A nanobody against a Klebsiella phage terminase

A histidine sat in the middle of this site, on a helix of a Klebsiella phage terminase, with a phenylalanine one turn away and a glutamate a turn beyond that. The binder was a nanobody, numbered here sequentially along its chain, as is the target. All structures were computed, and each effect on binding reflects how a prediction model judged the interface, with nothing measured.

Target sequence, possibly a single domain: MLTPAQRHFQKVMAERRGISDERDAETRTAHEQILFRLHMHKSSLSQIQSRQAKAAVKASILPEFQGWIDGTIEGDSGRADPVITTLMVWAVDCSDYALALRIGRYVVKHGLRHAG

Starting nanobody: QVQLQESGGGLVQAGGSLRLSCAASERTSSIYFMGWFRQGPGKEREFAAAISASTGSTYYADSVKGRFTISRDNDKNTVYLQMNSLKPDDTAVYYCAAIAKRPGSEYDPLDTEFYWGQGTQVTVSS

At the start, the target's histidine, H39, was surrounded by the binder's F33 from CDR1 and I99, L110, T112 and F114 from CDR3. The target's F36 lay against binder F33, F47, A50 and Y59, while its E32 formed hydrogen bonds with S52, S54 and T55 of CDR2. Every mutation below is in the binder.

The first design, E106->D/T112->P in CDR3, was predicted to weaken binding. E106 had no lasting contact with the target, whereas T112 rested against target H39. Proline removes a hydroxyl and constrains the backbone, which may have disturbed the loop, but the variant could not be placed reliably, so its contacts were unknown.

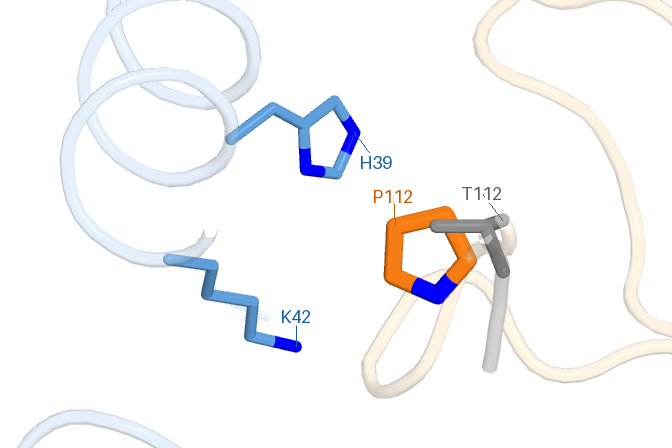
T112->P near target H39 and K42, with the old side chain gray, the new one orange and target residues blue. Here and below, any dashes link polar atoms that lie close in one sampled model; some don't hold up in repeat predictions, and the text doesn't count them.

F33->Y/T112->P was also predicted to impair binding. F33 had touched target E32, F36 and H39, and tyrosine adds a hydroxyl that might be hard to accommodate there. With no dependable pose and the proline present again, the tyrosine's own effect remained unclear.

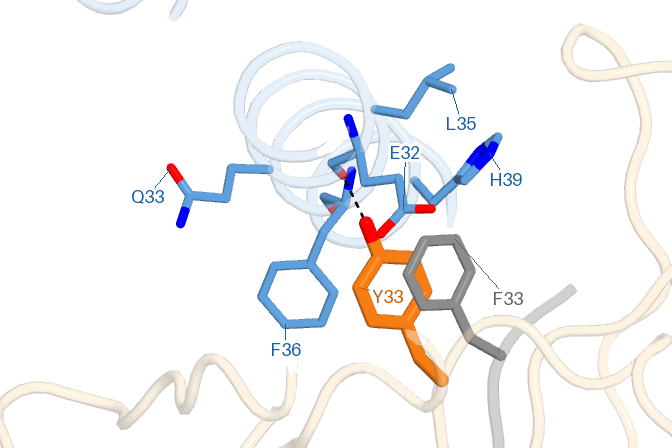
F33->Y with target E32, F36 and H39.

Y32->E/F33->Y, both in CDR1, was predicted to diminish binding. The binder's Y32 had made no stable contact, though replacing it with an acid could have been unfavorable near the target's own E32. The binding mode was again uncertain, and the two mutations could not be separated.

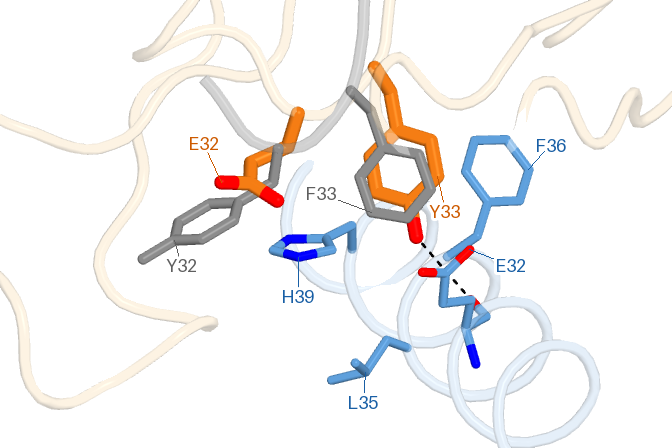
Y32->E/F33->Y with target E32, L35, F36 and H39.

For L110->M/T112->I, the prediction was much weaker binding. L110 had nestled among target L35, L38, H39 and P82, with its backbone hydrogen-bonded to K42. Methionine is longer and more flexible than leucine, and isoleucine gives up threonine's hydroxyl beside the histidine. Either could have spoiled the fit, though no trustworthy pose emerged to show how.

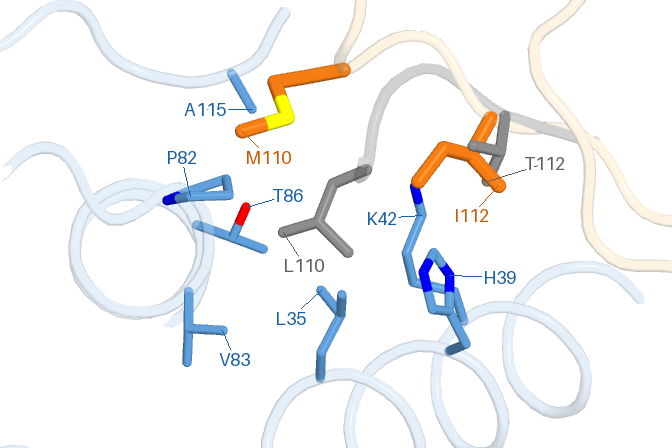
L110->M/T112->I laid onto the earlier pose, with target L35, H39, K42 and P82.

S52->D/P109->W was predicted to weaken binding. Aspartate put a negative charge where serine had bonded to target E32, inviting repulsion. Tryptophan is far larger than the proline that had fitted against target L35 and P82. Both explanations are inferences, since the complex was not modelled with confidence.

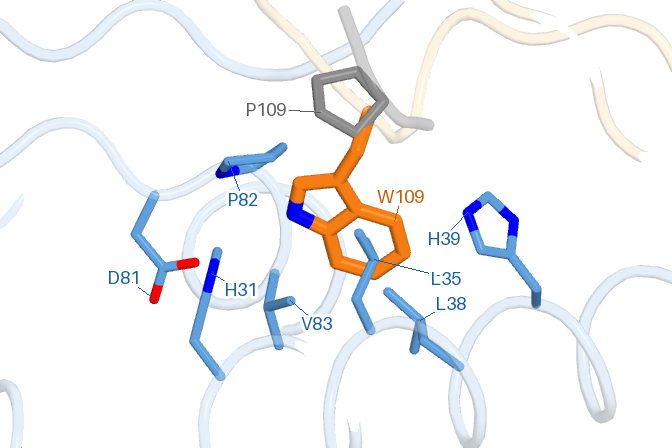
P109->W laid onto the earlier pose, with target L35, H39 and P82.

T55->Y/I99->F was predicted to impair binding severely. T55 had both touched and hydrogen-bonded to target E32, and I99 had leaned on target H39. Large rings may have crowded these places, but the variant's position was too uncertain to tell.

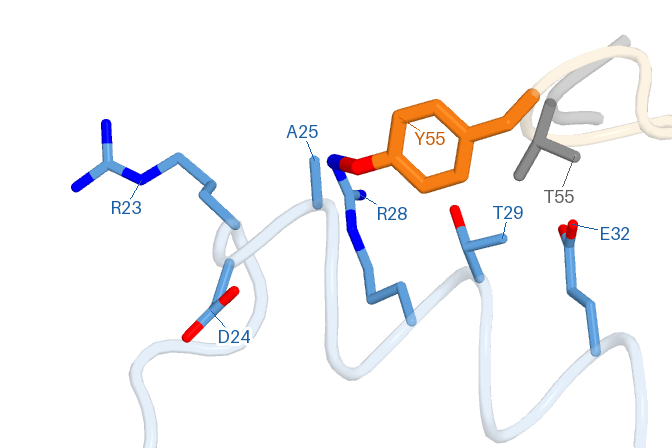
T55->Y with target R28, T29 and E32.

With S54->K/Y59->K in CDR2, binding was predicted to diminish. Lysines might seem natural partners for target E32, yet they replaced a serine already bonded to it and a ring lying against target Q33 and F36. No reliable pose resulted, and positive charge apparently did not make up for those losses.

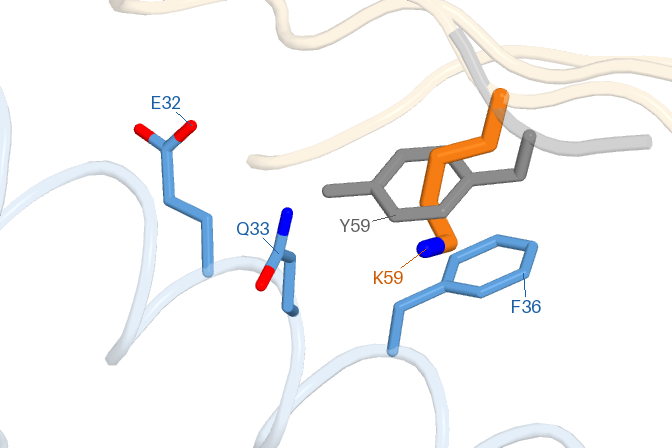
Y59->K with target E32, Q33 and F36.

A50->F/S57->Y, also in CDR2, was predicted to strengthen binding greatly and became the best design so far. Alanine had reached only target F36, while phenylalanine spanned both F36 and M40, plausibly covering more of that nonpolar face. Y57 settled against target T29, which serine had only grazed. Binder L110 lost its contact with target H39. Both mutations were carried forward, with the credit undivided.

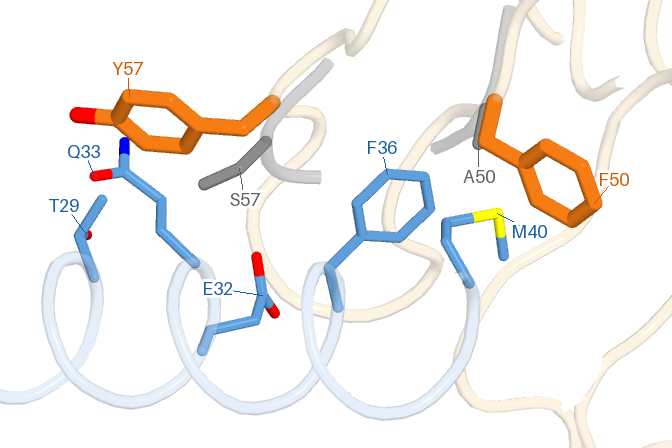
A50->F/S57->Y with target T29, F36 and M40.

On that background, F50->Y/F114->L was predicted to weaken binding sharply. Tyrosine brought a polar hydroxyl toward target F36 and M40, while leucine removed a CDR3 ring that had covered target H39, M40 and S43. The variant had no convincing placement, so either change could have been responsible.

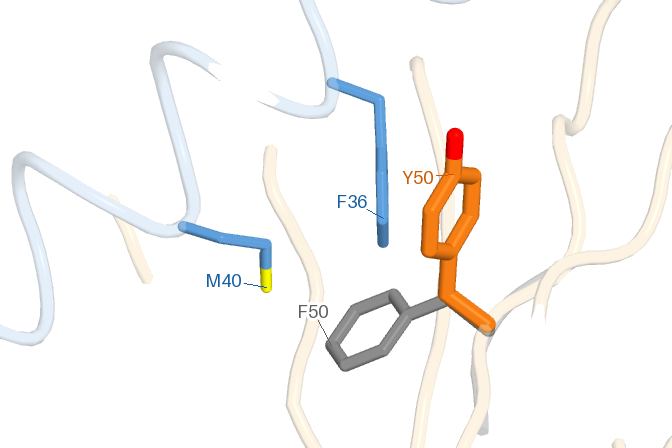
F50->Y laid onto the earlier pose, with target F36 and M40.

F33->V/S54->A was predicted to diminish binding greatly. Valine probably could not span target E32, F36 and H39 as the ring had, and alanine lacks the hydroxyl with which S54 bonded to E32. The model offered no firm pose to check this against.

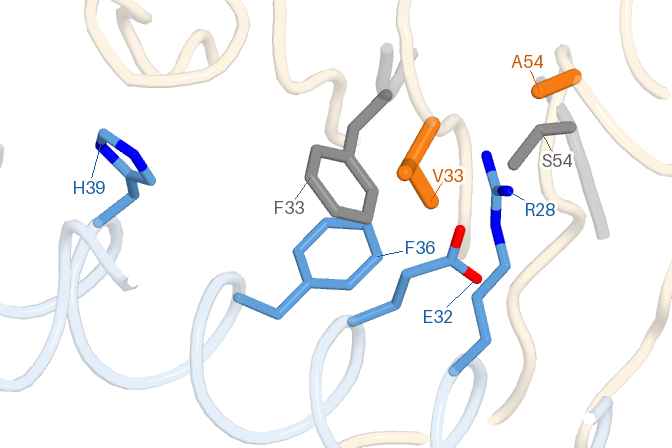
F33->V/S54->A with target E32, F36 and H39.

F50->A/E113->D was predicted to impair binding. The restored alanine kept target F36 but no longer reached M40, and neither acid at CDR3 position 113 held a steady contact. Elsewhere, binder Y59 lost a hydrogen bond it had formed to target E32 and F114 left H39, while L110 regained H39 and D108 met target A115. Since Y57 remained, this suggested that F50 mattered, although the second mutation prevented a clean test.

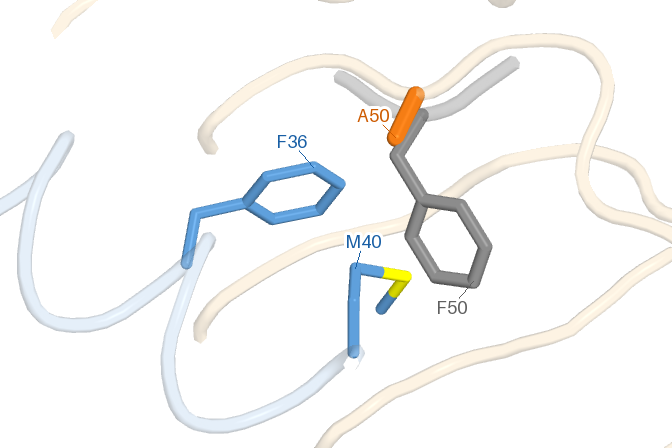
F50->A with target F36 and M40.

T55->H/L110->Y was predicted to weaken binding. Histidine gave up threonine's hydrogen bond to target E32 and only brushed R28 and T29. Y110 kept leucine's contact with target P82 and added H31. Binder T112 gained a hydrogen bond to target H39, but F33 left that histidine, Y59 lost its bond to E32, and P109 slipped off P82. The new contacts seemed a poor trade for the old ones.

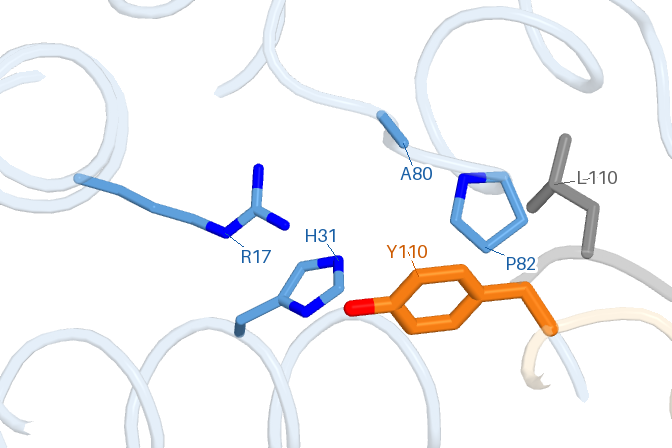
L110->Y with target H31 and P82, the old binder laid onto the new pose.

For S52->T/P109->F, binding was predicted to diminish markedly. Threonine kept a hydroxyl for target E32 but added a methyl group, and phenylalanine replaced the rigid proline beside target P82. The pose was unresolved. As with tryptophan earlier, a large ring may have suited this part of CDR3 poorly.

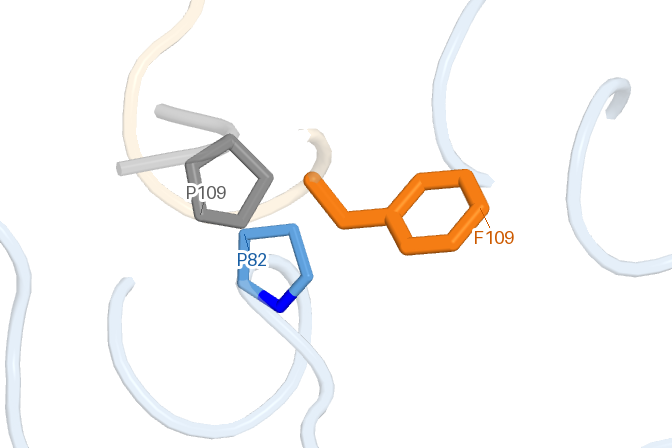
P109->F with target P82.

Y57->V/Y107->F was predicted to improve binding, and both mutations were carried forward in the new best design so far. Valine only skimmed target T29 and E32, whereas tyrosine had rested on T29. Neither ring at CDR3 position 107 engaged the target steadily. These contacts did not explain the gain, but they indicated that a ring at 57 was dispensable.

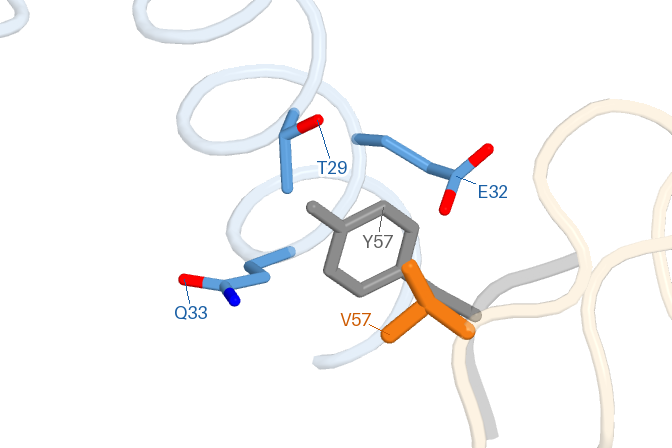
Y57->V with target T29, E32 and Q33.

F33->H/Y59->V was predicted to impair binding substantially. Histidine put a smaller, more polar ring against target E32, F36 and H39. Valine could offer neither Y59's hydrogen bond to E32 nor its broad surface for Q33 and F36. Both probably thinned the cover over the target's phenylalanine, though the pose was unreliable.

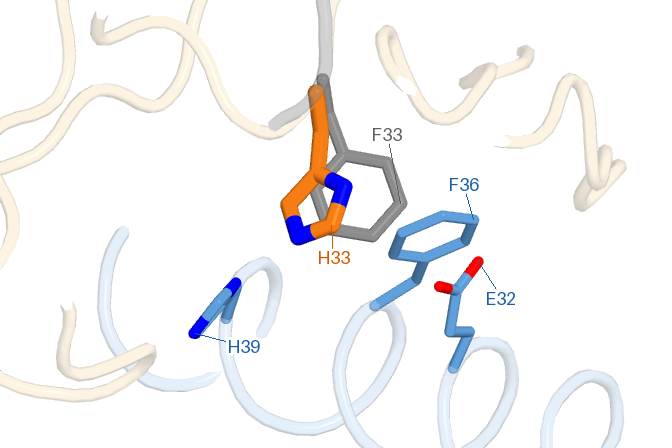
F33->H with target E32, F36 and H39.

I99->L/T112->R was predicted to weaken binding considerably. Both new side chains still touched target H39, as their predecessors had. The losses lay elsewhere: binder F47 left target F36, F50 left M40, and T55 no longer lay snugly against E32. Changing the shapes around the histidine may have shifted the whole nanobody.

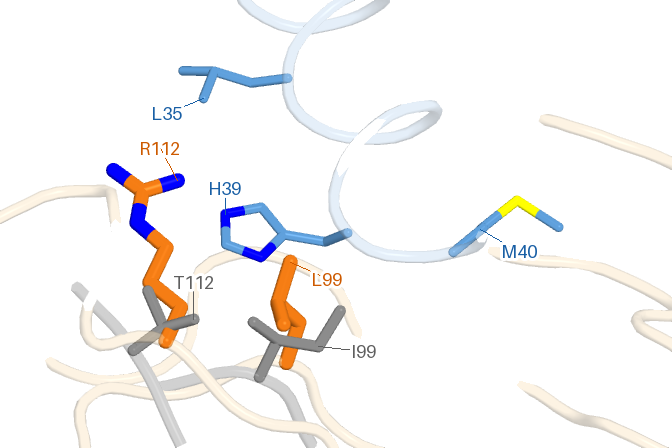
I99->L/T112->R with target L35, H39 and M40.

With S54->N/D108->Y, the prediction was greatly diminished binding. Asparagine scarcely reached target E32, so serine's hydrogen bond was lost, and Y108 found no steady partner where aspartate had grazed target P82. Binder F33 gained target L35, but F50 lost M40, and L110 lost both L35 and its backbone bond to K42. A short hydroxyl at 54 may fit better than a longer amide.

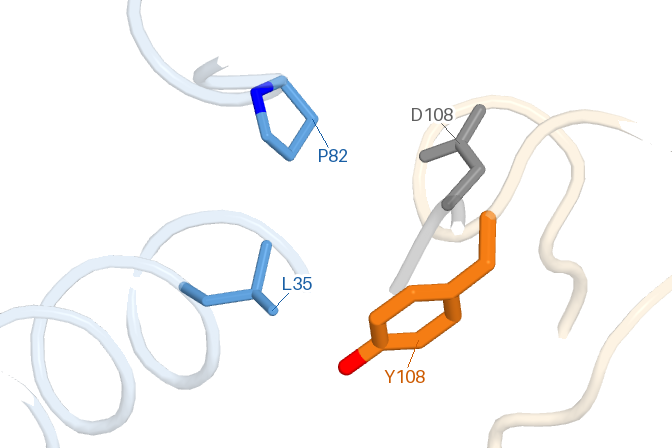
D108->Y with target L35 and P82.

F50->V/P109->L was predicted to impair binding heavily. Valine, like alanine, touched target F36 without reaching M40. Leucine kept target L35 but lost proline's contact with P82 and its backbone hydrogen bond to H39, perhaps because the loop changed shape. Binder I99 picked up target F36, while F33 came away from E32.

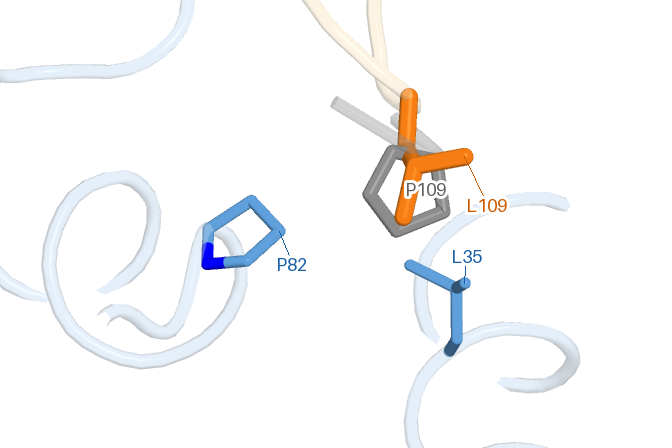
P109->L with target L35 and P82.

The best design overall therefore differed from the start by A50->F/S57->V/Y107->F. It was predicted to bind much more strongly than the starting nanobody, with moderate confidence in the modelled interface.

Final nanobody: QVQLQESGGGLVQAGGSLRLSCAASERTSSIYFMGWFRQGPGKEREFAAFISASTGVTYYADSVKGRFTISRDNDKNTVYLQMNSLKPDDTAVYYCAAIAKRPGSEFDPLDTEFYWGQGTQVTVSS

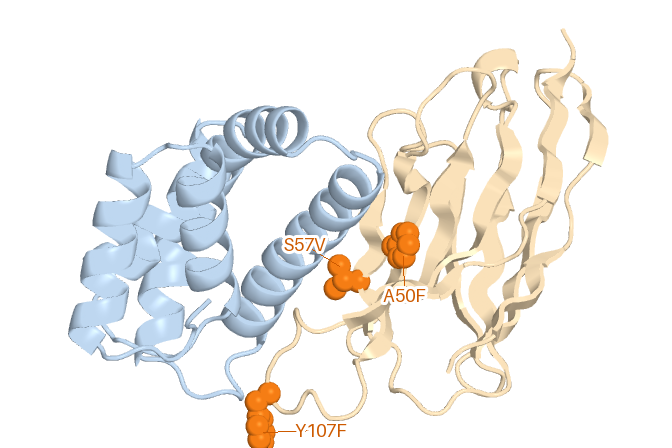
The whole final complex, with the target pale blue, the binder pale orange and side chains that differ from the start as orange spheres.

For this target, the predictions favor aromatic cover over F36 and M40, supplied by binder F33, F37, F47, F50, Y59 and F114. Phenylalanine at 50 has the best support, since designs with smaller residues there missed M40 and one with tyrosine also fared worse. At the target's E32, they favor the small hydroxyl side chains of binder S52, S54 and T55, joined by Y59. Around the target's H39, they favor keeping binder F33, I99, T112 and F114, with compact P109 and L110 fitted against target L35 and P82 and their backbones bonded to H39 and K42. Binder position 57 needs no large side chain.

The predictions argue against charge or extra bulk in the hydroxyl cluster, against smaller or more polar replacements for the phenylalanines on the target helix, and against reshaping CDR3 at 99, 109, 110 or 112. Because mutations always came in pairs, these preferences are firmer for each patch than for any single residue.